The target is a bacterial Tat (twin-arginine translocation) pathway signal sequence protein.

Target sequence: MSLPSQTPVSPETPTLPRRLLLRMAAAAGSVTAAVLAGCGFSGRPAARSEADMAFRRVAARHLYNRYNNRIYRGMLPPMLYAVGTLEVNLAANGQVRSVRWMRGPTHVPEVMREIETMVRSAAPFPSPGGRGGRYVDTWLWDRSGRFQLDSLTEGQLRA

Starting nanobody, numbered sequentially along the chain: EVQLLESGGGLVQPGGSLRLSCAASGRTFSIRFMAWFRQAPGKERELVSEIILNRLTLYADSVKGRFTISRDNSKNTLYLQMNSLKPEDTAVYYCNAMRLLSDDLYDYWGQGTLVTVSS

Backbone model:
């Protein structure tokens, strides 16, 4: 797999579901540069492949399976206790190399520590393949201590 | 590119109310988070309130019950209704938007609008 990925980005097809602009595939793209002799493909972030988006869901489901009794079922209450976006760097064998808050709920550092512990204790994750990968997700944390992950559509997106 | 333009700041007496607005323009289709931050003189910028997916909200403890965040998606406008204002609420208020695009986080900030609460 490539570097850990987070949610959709492509400007070319922003109205298509989760088609992403990527600053990615450069390594794979450069290896097949001869195939891309048209020169248009490597100059922009490429849309994420179905497989890359599928891994995000696999990793998120891994967490849901490990913490099944901690999932908030259905629609979250309107007011959250904490929200944060966490990057998890995974080795090829699914061990956690590091975690980094891209945007942390710094007003509740105890929640930050708990989430970090939950992620590390869930290792190994399913393999991201290759030389490892990034798993990025947003944690939606309720006051009850139950959570949802943004990458899974557990009720929030159906409102 | 996303451009943010705040308005609605001003001078108000303690106990008064203000409504801040932030108009977002440009490539707004993938904004997932919008927030208000504030910075008082001599202090670090702090989160006031955040809205996610036009529905889920979060408030700093110091403003809960007095401030209400909302977003009108059809106008791409974020609001902060500020009631029961206190001198401690005096700050420059900044609109913030974040796009999460291909696992990259892009931050956009407005220029700020001054709120002064004093007699």
């Amino acid at each position: 797999m490539s570097l850990p990925s987070q949610t959709p980005v492509s400007p070319e097809t922003p109205t298509l579901p989760r088609r992403l602009l990527l600053r990615m595939a450069a390594a794979a793209g450069s290896v097949t540069a001869a195939v891309l002799a048209g020169c248009g493909f490597s100059g922009r972030p490429a849309a994420r492949s179905e497989a890359d988006m599928a891994f995000r869901r696999v990793a998120a489901r891994h967490l849901y399976n490990r913490y099944n009794n901690r999932i908030y079922r259905g629609m979250l209450p309107p007011m959250l206790y904490a929200v944060g976006t966490l990057e998890v760097n995974l080795a090829a064998n699914g061990q956690v190399r590091s975690v980094r808050w891209m945007r942390g709920p710094t007003h509740v550092p105890e929640v930050m520590r708990e989430i970090e512990t939950m992620v590390r204790s869930a290792a190994p994750f399913p393999s991201p393949g290759g030389r490892g990968g990034r798993y990025v997700d947003t944690w939606l944390w309720d006051r009850s201590g139950r959570f949802q992950l943004d990458s899974l559509t557990e009720g929030q997106l159906r409102a | 590119e996303v451009q943010l333009l705040e308005s609605g700041g001003g001078l108000v007496q303690p106990g008064g109310s203000l409504r801040l607005s932030c108009a977002a323009s440009g490539r707004t289709f993938s904004i997932r988070f919008m927030a208000w931050f504030r910075q008082a003189p001599g202090k670090e910028r702090e989160l006031v309130s955040e809205i996610i997916l036009n529905r889920l909200t979060l408030y700093a403890d110091s403003v809960k019950g007095r401030f209400t965040i909302s977003r009108d998606n059809s106008k791409n406008t974020l609001y902060l209704q500020m009631n029961s204002l206190k001198p401690e609420d005096t700050a420059v208020y900044y609109c913030n938007a974040m796009r999460l695009l291909s696992d990259d986080l892009y931050d956009y900030w407005g220029q700020g609008t001054l709120v002064t609460v004093s007699s």

Every structure and every effect on binding described here was predicted by computation, not measured.

## R32->K in CDR1

The binder's R32 formed a salt bridge with the target's D150. Replacing it with lysine left predicted binding about the same, and the starting design remained the running best. K32 kept the positive charge but lost the bridge, only grazing the target's L157. The binder also shifted, and its D103 traded the target's R48 for R56. The bridge to D150 appeared dispensable, though this rearrangement may have masked a cost.

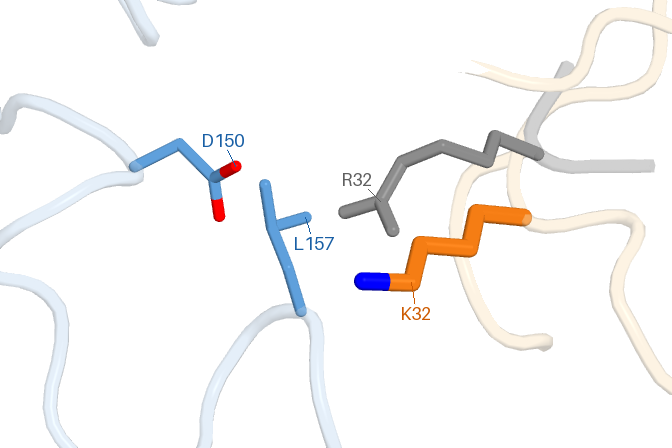
R32->K near the target's D150 and L157, with the old side chain gray, the new one orange and target residues blue. Only one of the repeated predictions is pictured each time, with dashes for its possible hydrogen bonds; only those that persist from model to model count as bonds in the text.

## L58->N in CDR2

The binder's L58 lay against the target's strand residues Y81, A82 and V83 and the loop residue H107. With asparagine there, the variant came out level in the prediction and was not kept. N58 made only faint contact with those residues and L80. Since a polar amide did about as well, leucine was probably gaining little from this largely nonpolar patch.

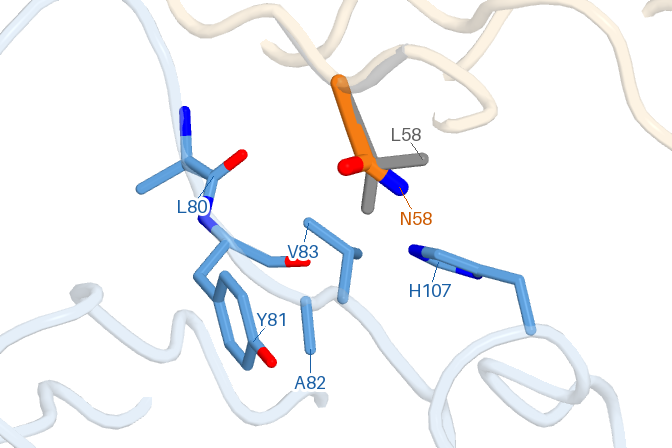
L58->N by the target's L80, Y81, A82, V83 and H107, with the old binder laid onto the new pose.

## F29->G in CDR1

The binder's F29 had no consistent contact with the target. Removing its side chain was predicted to make little difference to binding, so the starting design stood. G29 made no lasting contact either, suggesting that the interface did not rely on this aromatic ring.

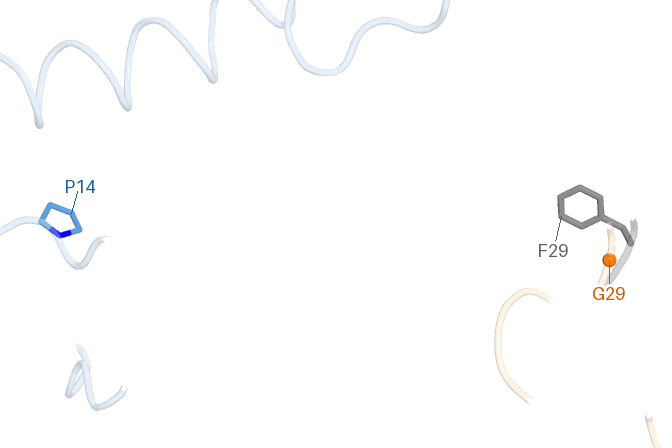
F29->G, shown with the target's P14.

## L101->I in CDR3

The binder's L101, which had no regular partner on the target, became isoleucine. This mutation was predicted to strengthen binding, and the variant became the running best. I101 likewise had no stable contact, and in the shifted pose the binder's D103 lost its salt bridge to the target's R48. The contacts did not explain the gain, although a side chain branched next to the backbone might have favored a different loop shape.

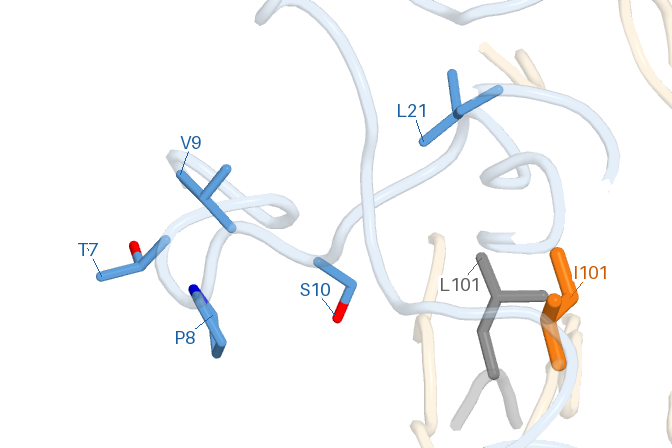
L101->I, shown with the target's T7, P8, V9, S10 and L21.

## L58->V in CDR2

In the running best, the binder's L58 rested on the target's A82, V83 and H107. The valine variant came out far ahead in the prediction and was carried forward together with I101.

V58 retained those contacts and added the target's L80. As the binder resettled, its F33 came to lie on the target's R103, and its R55 on Q156. Valine is shorter than leucine and, unlike leucine or asparagine, branches at the beta carbon, which favors an extended backbone. That compact, nonpolar shape probably seated CDR2 better against the target's strand.

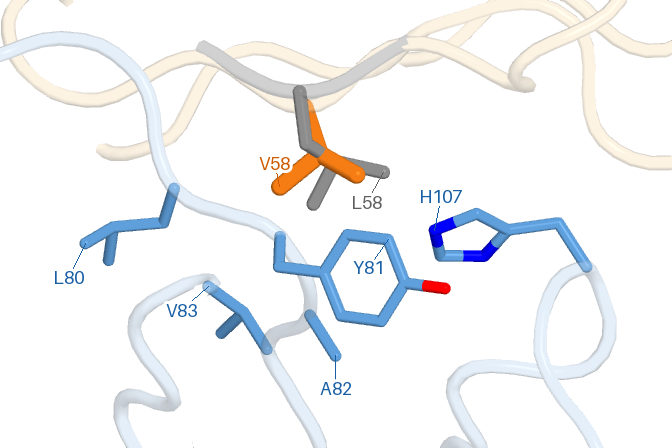
L58->V by the target's L80, Y81, A82, V83 and H107, with the old binder laid onto the new pose.

## L100->I in CDR3

The binder's L100 made no sustained contact with the target. Exchanging it for isoleucine had no clear effect on predicted binding, and the mutation was dropped. I100 also stayed out of the interface, while the binder's R55 slipped off the target's Q156. Whatever isoleucine had contributed at position 101 did not extend to its neighbor.

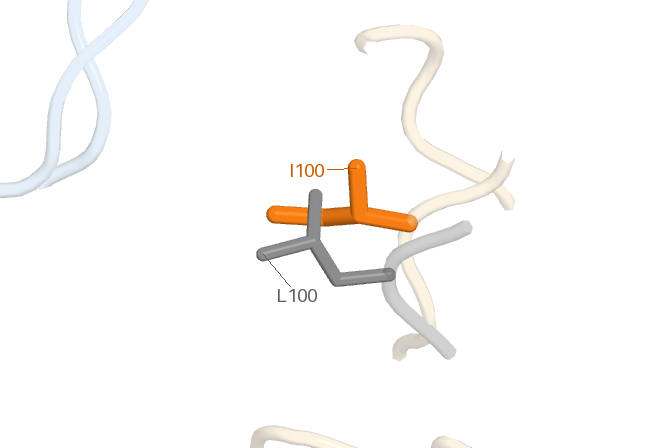
L100->I, with no target residue close enough to be drawn.

## T57->G in CDR2

The binder's T57 paired backbone to backbone with the target's P78 and L80, and made a further hydrogen bond to the backbone of P78. Glycine here was predicted to weaken binding, so threonine stayed. G57 preserved the backbone pairing but lost the additional bond, and a new contact between the binder's F33 and the target's T138 did not compensate. The likely costs were the missing hydroxyl and glycine's flexibility, which makes a segment harder to hold in place.

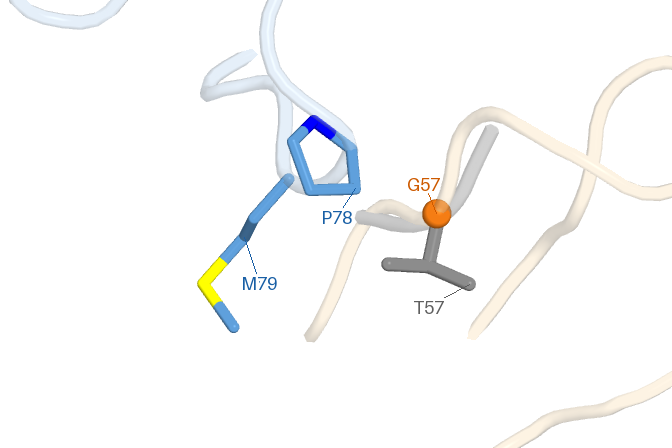
T57->G beside the target's P78 and M79.

## N96->H in CDR3

The binder's N96 was hydrogen-bonded to R103, on a strand of the target. With histidine in its place, the variant came out behind in the prediction and was set aside. H96 only brushed R103, and the binder's D103 lost its salt bridge to the target's R56. The bulkier ring probably could not present an acceptor where the small amide had, though the lost bridge may also have mattered.

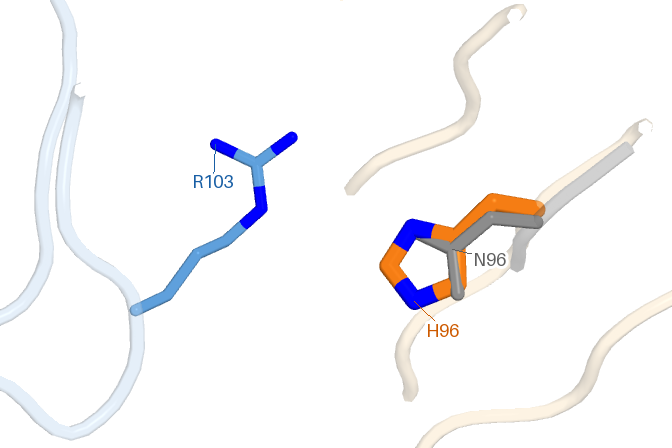
N96->H beside the target's R103.

## M98->A in CDR3

The binder's M98 leaned on the same target arginine, R103. Trimming it to alanine was predicted to strengthen binding, and A98 joined V58 and I101 in the running best. A98 hardly reached R103, so added contact was not the explanation. The long methionine may have crowded an arginine that the binder's F33, E50 and N96 also engaged.

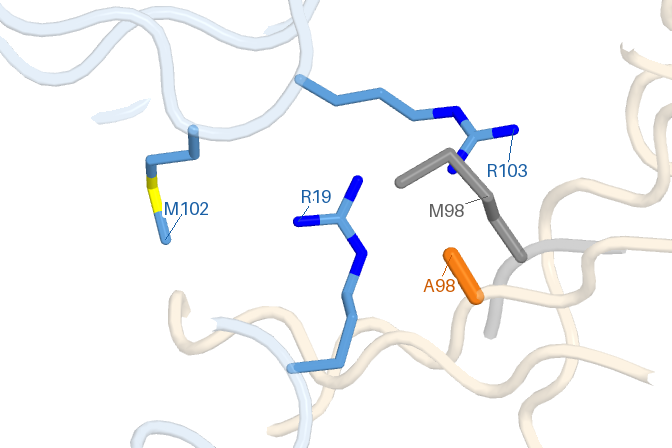
M98->A, shown with the target's R19, M102 and R103.

## Y108->Q in CDR3

The binder's Y108 had no persistent contact with the target. A glutamine variant came out roughly even in the prediction and was not retained. Q108 found no partner either, consistent with a position outside the interface.

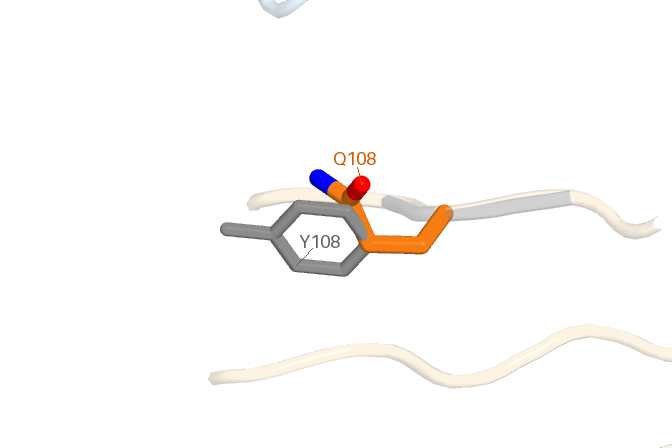
Y108->Q, with the old binder laid onto the new pose and no target residue near enough to be drawn.

## I52->L in CDR2

The binder's I52 touched the target's V83 and L157. Predicted binding was essentially unchanged with leucine, and isoleucine was kept. L52 held on to V83 but let go of L157, while the binder's L105 gained contact with the target's T85. One nonpolar contact may simply have offset the other.

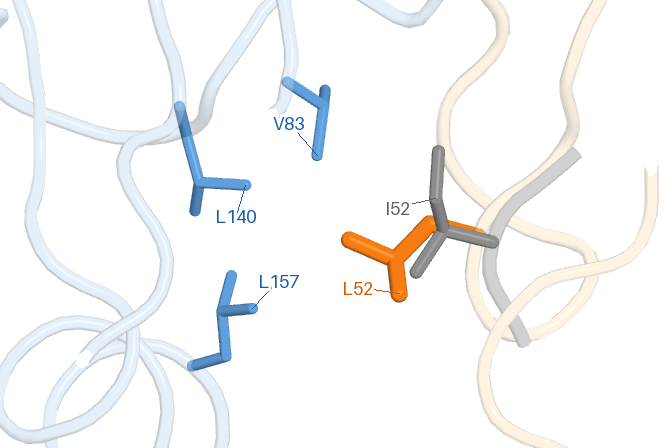
I52->L among the target's V83, L140 and L157.

## D104->A in CDR3

The binder's D104 formed a salt bridge with the target's strand residue R134. Alanine was predicted neither to strengthen nor to weaken binding appreciably, and the running best stood. A104 lost the bridge and merely skimmed the target's M102. Elsewhere the binder's F33 gained the target's T138, and its I52 lost L157. The ion pair was probably worth little, as is common when charges give up favorable contact with water to meet.

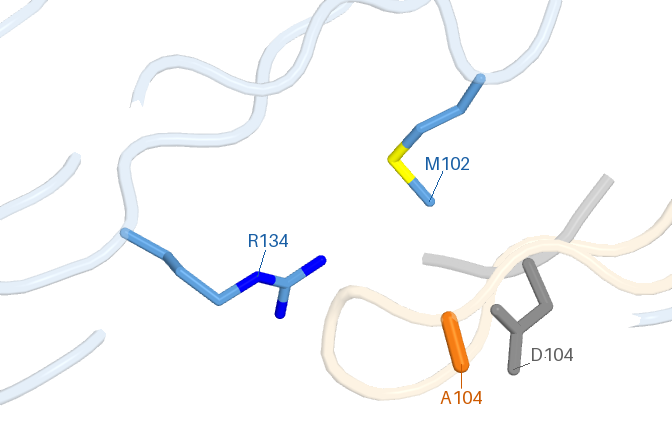
D104->A near the target's M102 and R134.

## D104->E in CDR3

The same binder aspartate, paired with the target's R134, was next lengthened to glutamate. This variant finished about level in the prediction, and D104 remained. E104 maintained the salt bridge. Together with the alanine result, this suggested that neither the reach nor the charge of this side chain mattered much.

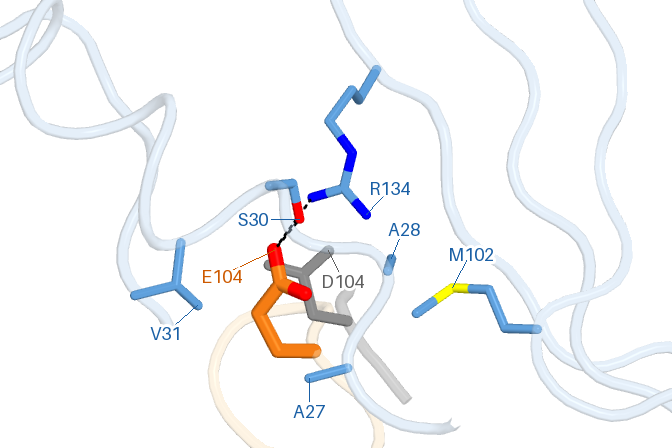
D104->E, shown with target residues including V31, M102 and R134.

## V58->F in CDR2

The binder's V58 sat against the target's L80, V83 and H107. Phenylalanine was predicted to weaken binding greatly, and valine was retained.

F58 kept only H107. The binder shifted, separating its L47 from the target's H107 and its I52 from L157, and breaking the salt bridge between its D61 and the target's R143. New contacts from the binder's F33, R55 and L56 to the target's T138, L76 and L140, respectively, did not make up the loss. The ring was probably too large for a site that had suited valine better than either leucine or asparagine.

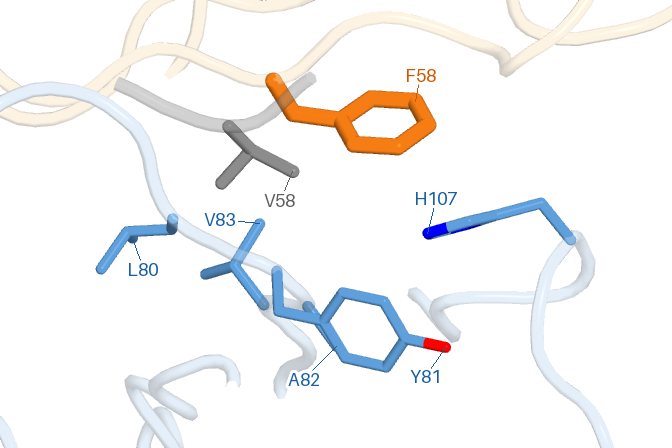
V58->F by the target's L80, Y81, A82, V83 and H107.

## D107->P in CDR3

The binder's D107 made a salt bridge with the target's R103. Substituting proline changed predicted binding little, and the mutation was not adopted. P107 had no lasting contact with the target. The bridge may have been redundant, since the binder's E50 also paired with this arginine.

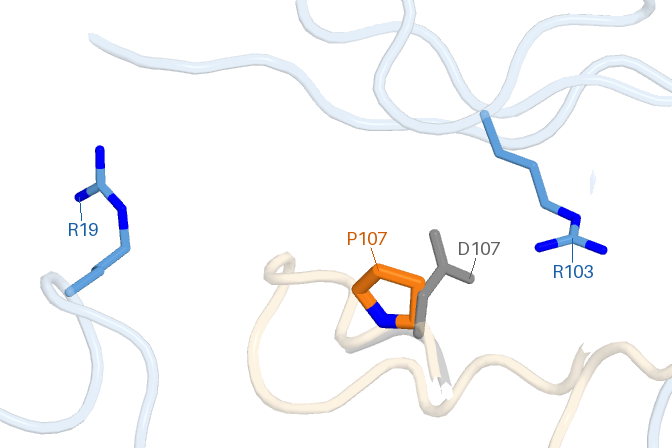
D107->P, shown with the target's R19 and R103.

## Y59->H in CDR2

The binder's Y59 lay on the target's loop residue M79. The histidine variant came out on a par with the running best in the prediction and did not replace it. H59 still rested on M79, suggesting that a smaller ring offered the methionine an adequate face.

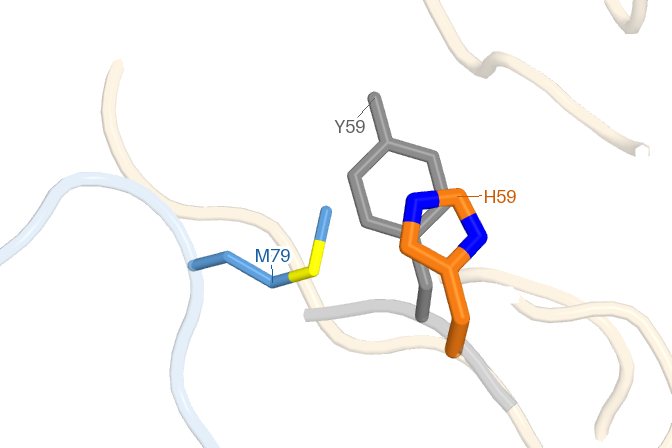
Y59->H beside the target's M79.

## E50->Q in CDR2

The binder's E50 was salt-bridged to the target's R103. Neutralizing it to glutamine left predicted binding much as it was, and glutamate stayed. Q50 formed a hydrogen bond to the same arginine. A well-placed acceptor apparently sufficed, at least with the binder's D107 still present to supply a negative charge.

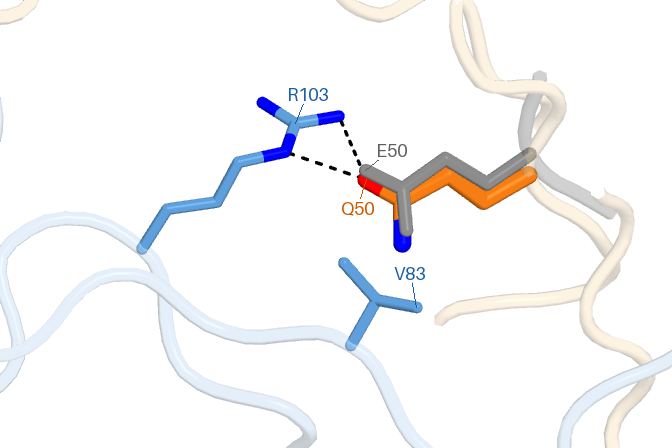
E50->Q near the target's V83 and R103.

## The resulting design

The best design overall carried L58->V, M98->A and L101->I. It came out far ahead of the starting nanobody in the prediction, and its interface was modelled with confidence.

Final sequence: EVQLLESGGGLVQPGGSLRLSCAASGRTFSIRFMAWFRQAPGKERELVSEIILNRLTVYADSVKGRFTISRDNSKNTLYLQMNSLKPEDTAVYYCNAARLISDDLYDYWGQGTLVTVSS

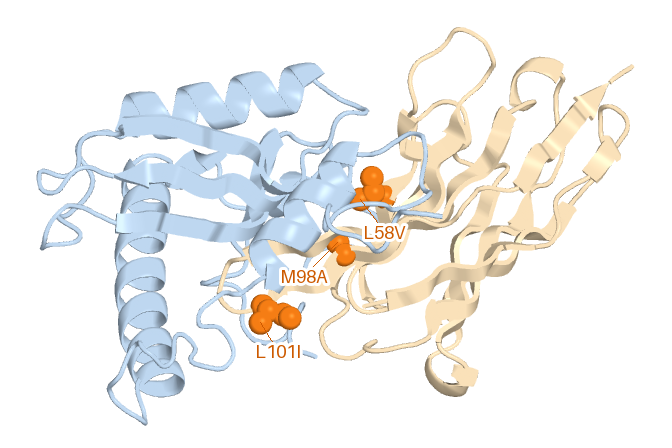
The whole final complex, with the target pale blue, the binder pale orange and side chains that differ from the start as orange spheres.

## What the target wants from a binder

The predictions favored a close fit between CDR2 and the target's stretch from P78 to V83. Binder position 57 did better with threonine, which added a hydrogen bond to the backbone pairing. Position 58 did best with a small, beta-branched nonpolar side chain against the target's L80, V83 and H107. Around these, the binder's I52, L53 and L56 covered the target's L157, and either tyrosine or histidine served at position 59 against M79.

At the target's R103, the predictions favored hydrogen-bond acceptors and room: asparagine at binder position 96, glutamate or glutamine at 50, and alanine at 98. Isoleucine was preferred at 101 for reasons the contacts did not reveal. The salt bridges from binder positions 32, 50, 104 and 107 could each be given up with little predicted effect, though they were never removed together. The choices to avoid, on these predictions, were glycine at 57, histidine at 96, a long methionine at 98 and, above all, a large aromatic ring at 58.